A histidine in a loop of phosphoserine phosphatase RsbX, from Bacillaceae, is the landmark of this site: the CDR2 side chains of a nanobody gather around it, while CDR3 reaches toward nearby acidic residues. All structures and binding outcomes here are computed predictions, not measurements.

Target: MTVDPNTKLIQTHIYQEPKQGNVCCGDSYYVKETDDYFLCAVADGLGSGEQARAASVAVTDVAKAHHHLDVDEIISKCNKATRHTRGAAVAILKIDKKHNEFHYTNVGNIRFYLYSPEGKLTYPLPIQGFLSGKIQKFRTQTFPYDSGSKFLIHTDGLELKEIKSVFANSMNVDQLSTRLQAVIRSHNDDITYIAGHLPTA

Starting nanobody: EVKLVESGGGLVQPGGSLRLSCAASGFTFKNSPMGWYRQTPGKQRDLVADISLASRAVYGDSVKGRFTISRDNTKNTVYLQMNSLKPEDTAVYYCARKKYTFDKEPDYWGQGTQVTVSS

Numbering runs sequentially along each chain, not by an antibody scheme. Each design edits the parent sequence, meaning the best binder so far.

## Design 1: Ser32Tyr/Thr101Pro

Binder Ser32 has no steady partner, while Thr101 hydrogen-bonds to target Asp70 through backbone and side chain. Against the parent sequence, the predicted outcome is a large loss. No reliable pose emerges, possibly because proline cannot donate a backbone hydrogen bond.

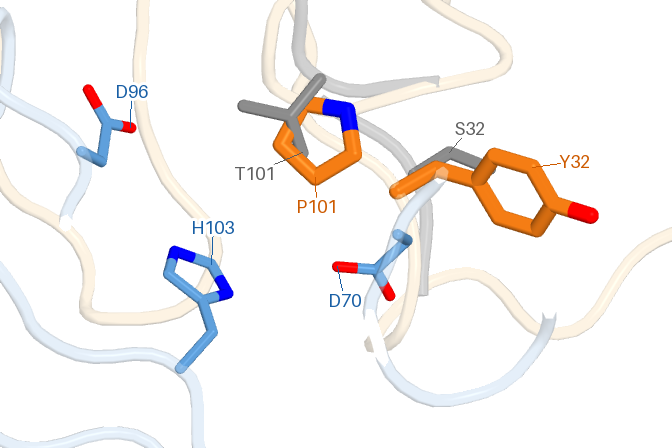
Ser32Tyr/Thr101Pro with target Asp70, Asp96 and His103; old side chains are gray, new ones orange and target residues blue. In every panel, a dashed line is a polar contact in that particular model; a bond that most other predictions lack is treated as absent in the text.

## Design 2: Arg56Tyr/Phe102Ser

Binder Arg56 lies against target His99, Glu101 and Pro144, and Phe102 against target Asp36, Tyr37, Lys94 and Asp96. Binding is expected to fall sharply. The complex is uncertain, perhaps because both loops lose packing at once.

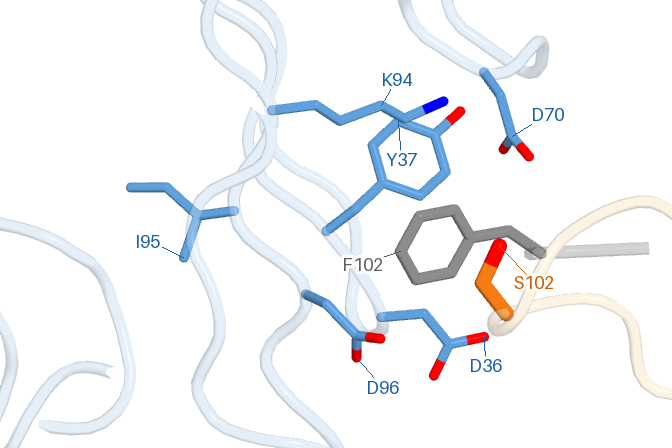
Phe102Ser overlaid on the parent's pose, with target Tyr37, Lys94 and Asp96.

## Design 3: Ser52Lys/Phe102Ile

Binder Ser52 hydrogen-bonds to target Glu101, and Phe102 rests on target Tyr37. This variant is one to drop, with far weaker predicted binding. Its placement is unresolved; lysine may crowd a space that suits serine.

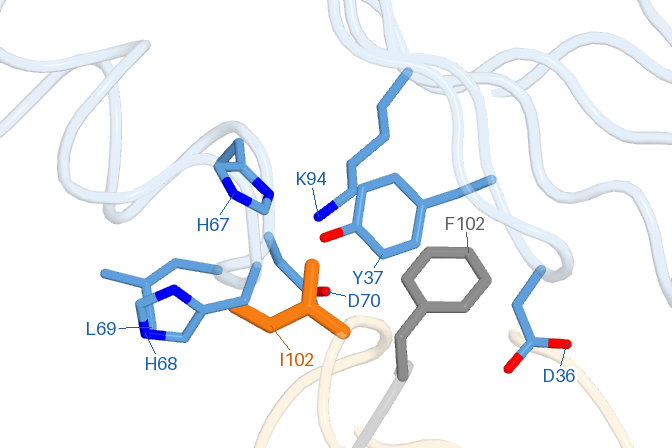
Phe102Ile overlaid on the parent's pose, with target Tyr37, Asp70 and Lys94.

## Design 4: Arg56Leu/Phe102His

Binder Arg56 hydrogen-bonds to the backbone of target His99, while Phe102 meets target Tyr37 and Lys94. The modelled effect is a much looser hold, without a dependable pose. Leucine cannot make arginine's bond, and histidine may be too polar to replace phenylalanine.

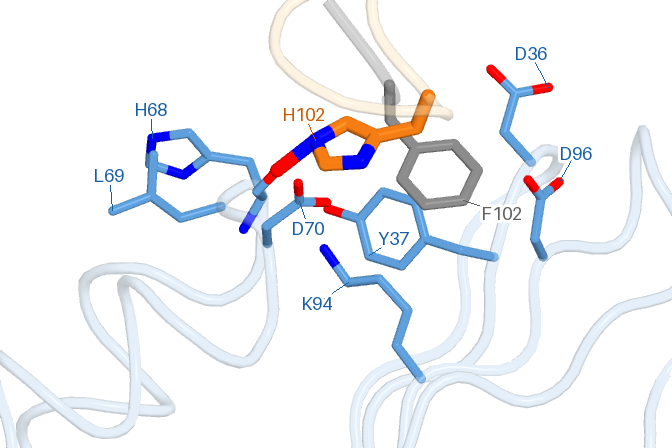
Phe102His with target Tyr37, Lys94 and Asp96.

## Design 5: Ala54Ile/Lys98Ala

Binder Ala54 grazes target Glu101 and Thr142, and the binder's Lys98 sits near the target's own Lys98. The predicted result is a loss. Removing a like-charge pairing would usually help, and no trustworthy pose explains the decline.

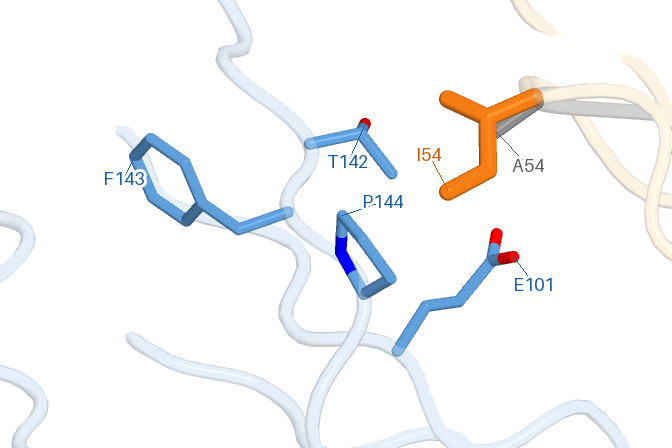
Ala54Ile with target Glu101, Thr142 and Pro144.

## Design 6: Ala54Lys/Val58Gln

Binder Ala54 makes only light contact, whereas Val58 leans on target Lys98 and His99. Binding is expected to decrease steeply. The pose is unclear, but long polar side chains may suit these positions poorly.

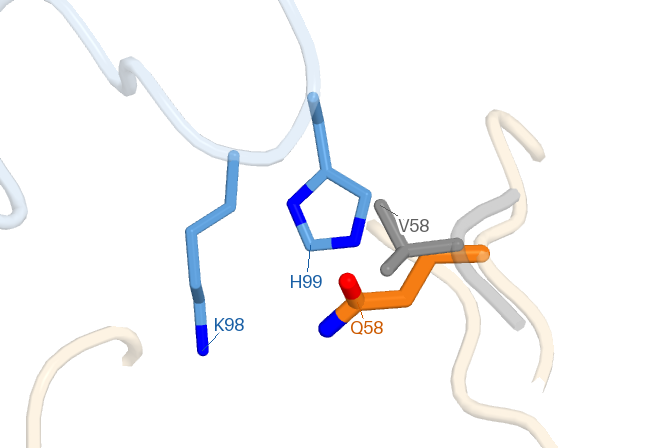
Val58Gln with target Lys98 and His99.

## Design 7: Ala54Leu/Tyr100Val

Binder Ala54 just reaches target Glu101 and Thr142, while Tyr100 covers target Leu69, Asp70 and Glu73. This one is a keeper: predicted to bind better, it becomes the parent sequence.

Leu54 fits against target Glu101, Thr142, Phe143 and Pro144, and Arg56 adds a hydrogen bond to target Asn100's backbone. Val100 retains only target Asp70, and binder Lys104 loses its salt bridge to target Asp36. Leucine's broader nonpolar surface plausibly outweighs those losses, though neither edit is tested alone.

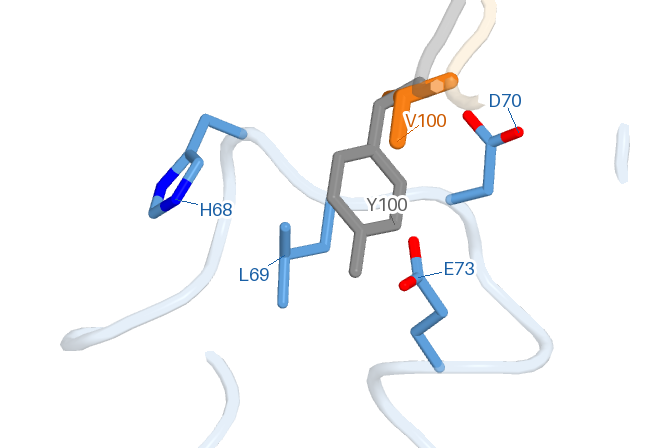
Tyr100Val with target Leu69, Asp70 and Glu73.

## Design 8: Lys99Glu/Thr101Val

Binder Lys99 skims target Asp70 and Glu73, and Thr101 now only brushes target Asp70 and Asp96. The computed hold is far looser, with no settled pose. Repulsion between glutamate and this acidic patch is conceivable, but the contacts establish no cause.

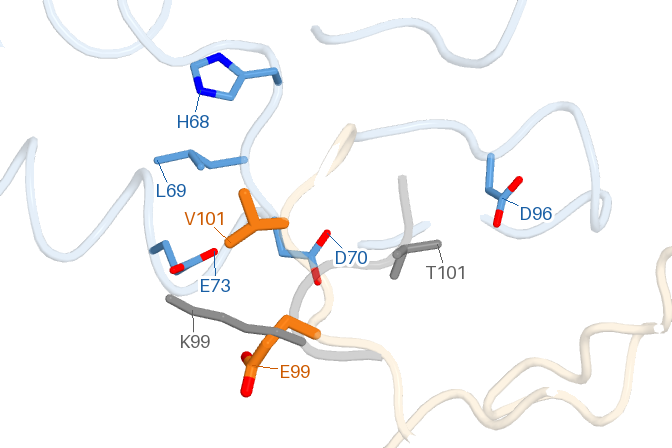
Lys99Glu/Thr101Val overlaid on the parent's pose, with target Asp70, Glu73 and Asp96.

## Design 9: Arg56Asn/Val58Glu

Binder Arg56 bonds to the target backbone at His99 and Asn100, and Val58 touches target Lys98 and His99. The prediction is a heavy loss. No clear pose results; asparagine may be too short to reach that backbone.

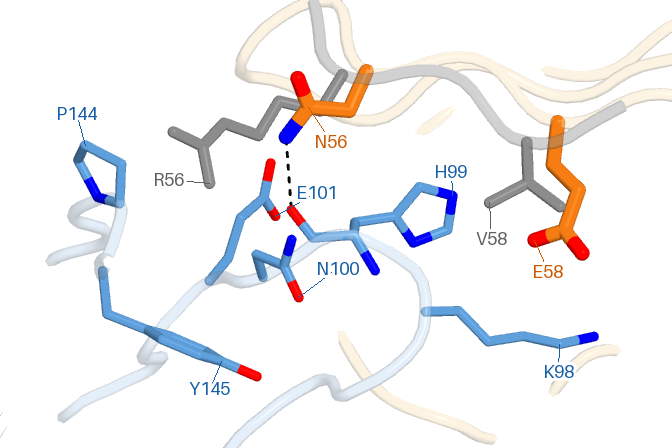
Arg56Asn/Val58Glu with target Lys98, His99 and Asn100.

## Design 10: Pro33Ile/Thr101Val

Binder Pro33, in CDR1, has no lasting contact, and Thr101 lightly touches target Asp70 and Asp96. Binding is expected to increase, and both edits carry forward.

Ile33 grazes target His99. Val101 nestles against target Asp70 and His103, Phe102 gains packing with target Asp70 and Ile95, and the backbones of both binder residues hydrogen-bond to Asp70. Swapping threonine's hydroxyl for a methyl may seat CDR3 better, although design 8 shows that valine alone guarantees nothing.

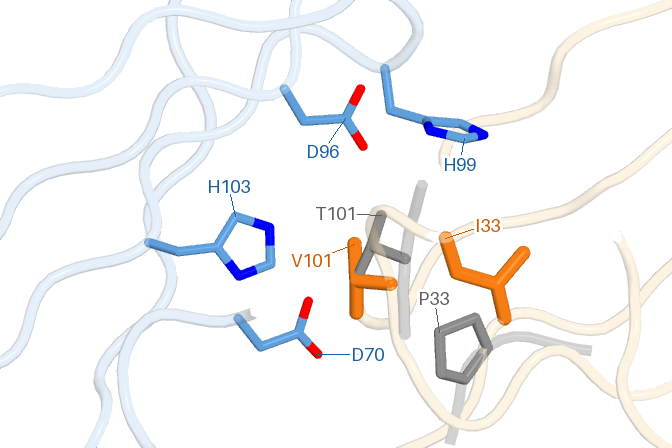
Pro33Ile/Thr101Val with target Asp70, His99 and His103.

## Design 11: Asp50Asn/Lys99Asn

Binder Asp50 hydrogen-bonds to target His99, while Lys99 scarcely reaches target Asp70. The variant is dropped, as predicted binding is much worse. Its pose is uncertain; a neutral amide may partner histidine less well than a carboxylate does.

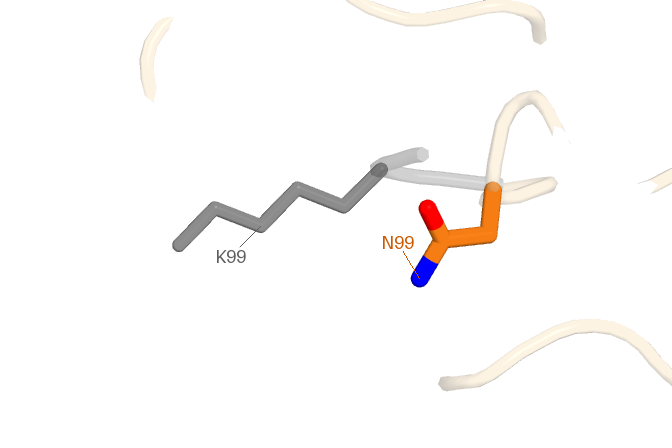
Lys99Asn overlaid on the parent's pose, with no target residue close enough to draw.

## Design 12: Ser52Lys/Phe102Trp

Binder Ser52 touches target His99 and Glu101, and Phe102 sits among target Tyr37, Asp70, Lys94, Ile95, Asp96 and His103. The modelled grip loosens greatly, leaving no convincing pose. Both replacements are bulkier, so crowding is plausible at either position.

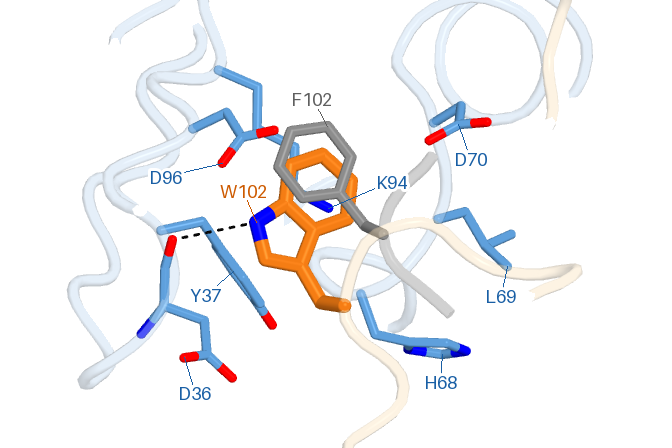
Phe102Trp with target Tyr37, Asp70 and Lys94.

## Design 13: Leu54Asn/Val101Tyr

Binder Leu54 covers target Glu101 and Thr142 through Pro144, while Val101 engages target Asp70 and His103. Relative to the parent sequence, the computed outcome is a large loss.

Both new residues hydrogen-bond to target Glu101, and Tyr101 lies against target Asp96 and His103. However, Asn54 gives up the Thr142 strand, Tyr101 lacks the backbone bond to Asp70, and Phe102 leaves target Ile95. The new polar contacts apparently cannot repay the lost fit.

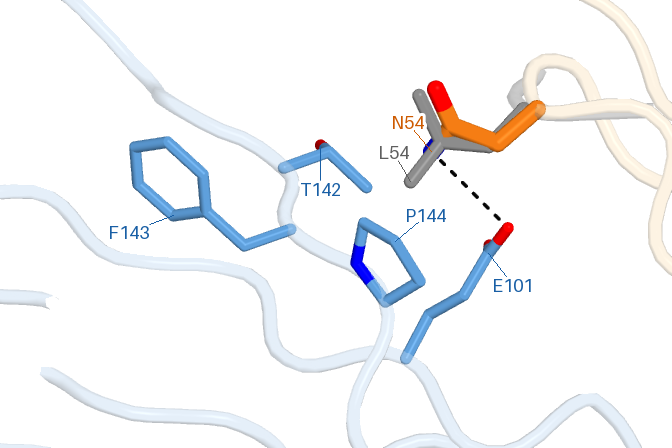
Leu54Asn with target Glu101, Thr142, Phe143 and Pro144.

## Design 14: Asp50Gly/Leu54Asn

Binder Asp50 bonds to target His99, and Leu54 rests on the target's Thr142 strand. Binding is expected to drop substantially. No firm pose appears, perhaps because a hydrogen bond and nonpolar packing vanish together.

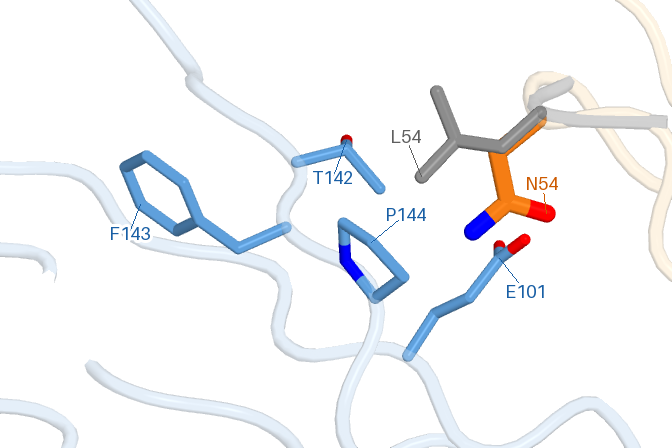
Leu54Asn overlaid on the parent's pose, with target Glu101, Thr142 and Pro144.

## Design 15: Lys99Glu/Val100Tyr

Binder Lys99 and Val100 each make only glancing contact with target Asp70. The variant is a keeper, with better predicted binding, and becomes the parent sequence.

The restored Tyr100 lies across target Asp70 and Glu73, while Glu99 has no steady partner. Tyrosine's longer reach is the likelier contributor, though the edits are not separated. Both edits from design 8 are now present, so their effect seems to depend on the surrounding sequence.

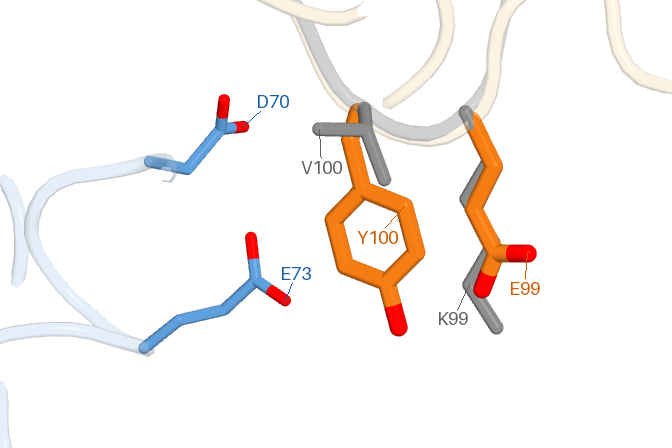
Lys99Glu/Val100Tyr with target Asp70 and Glu73.

## Design 16: Ser52Asp/Leu54Met

Binder Ser52 hydrogen-bonds to target Glu101, which Leu54 also touches. The predicted hold is much looser. The nanobody adopts a different pose, with Asp52 unpartnered and Met54 against target Tyr15 and Glu17. Repulsion between aspartate and Glu101 may disfavor the original placement.

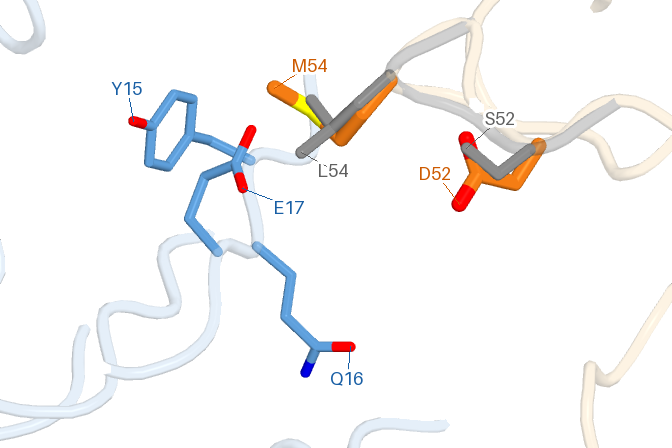
Ser52Asp/Leu54Met with the parent overlaid on the new pose, beside target Tyr15, Gln16 and Glu17.

## Design 17: Val58Ile/Tyr100Leu

Binder Val58 meets target Lys98 and His99, and Tyr100 meets target Asp70 and Glu73. This variant is set aside, predicted to bind far worse. Without a reliable pose, crowding by isoleucine and loss of the aromatic ring both remain possible causes.

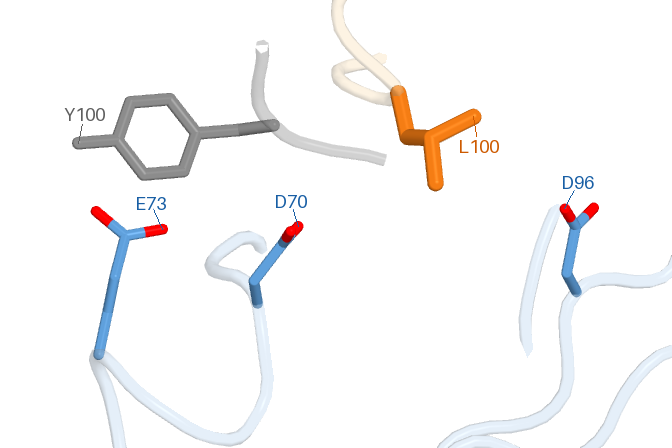
Tyr100Leu overlaid on the parent's pose, with target Asp70, Glu73 and Asp96.

## Design 18: Asp50Leu/Val101Lys

Binder Asp50 bonds to target His99, while Val101 touches target His103 and bonds through its backbone to target Asp70. The predicted outcome is a severe loss, with the complex unresolved. Leucine cannot replace aspartate's hydrogen bond, and lysine may fit poorly despite the nearby acids.

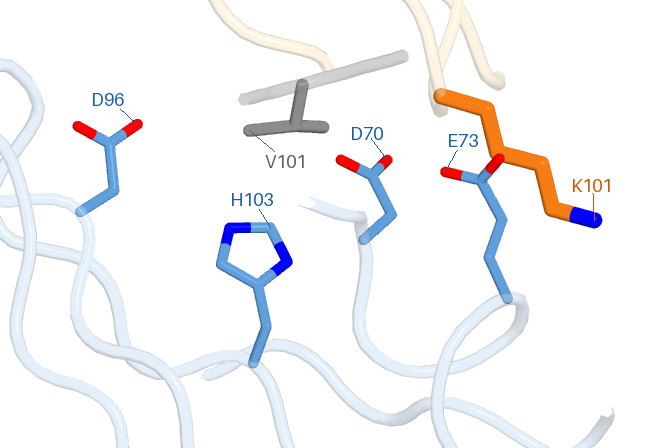
Val101Lys overlaid on the parent's pose, with target Asp70, Asp96 and His103.

## What this target wants

The best binder is design 15, which differs from the start by Pro33Ile/Ala54Leu/Lys99Glu/Thr101Val. It has a confidently modelled interface and is predicted to bind far better than the starting nanobody.

Final sequence: EVKLVESGGGLVQPGGSLRLSCAASGFTFKNSIMGWYRQTPGKQRDLVADISLLSRAVYGDSVKGRFTISRDNTKNTVYLQMNSLKPEDTAVYYCARKEYVFDKEPDYWGQGTQVTVSS

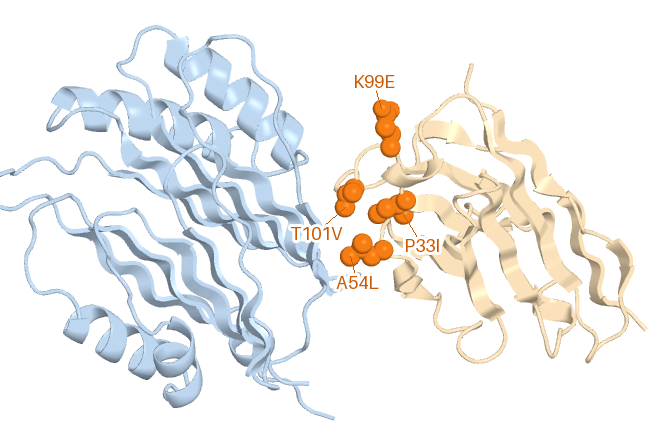
The final complex, with the target pale blue, the binder pale orange and side chains that differ from the start as orange spheres.

In CDR2, the predictions favor Asp50 and a small Ser52 for hydrogen bonds to target His99 and Glu101, respectively. They also favor nonpolar Leu54 along target Thr142 through Pro144, compact Val58 beside target Lys98 and His99, and a long Arg56 reaching the target backbone at His99, Asn100 and Tyr145.

In CDR3, they favor aromatic Tyr100 over target Asp70 and Glu73, small nonpolar Val101 against target His103, and Phe102 among target Tyr37 and Lys94 through Asp96. The backbones of Val101 and Phe102 both bond to target Asp70.

The predictions argue against bulk or charge at binder position 52, polar residues at 54, proline or large side chains at 101, and replacing Asp50, Arg56, Val58 or Phe102. Because every design changes two positions, these preferences are inferences from paired edits.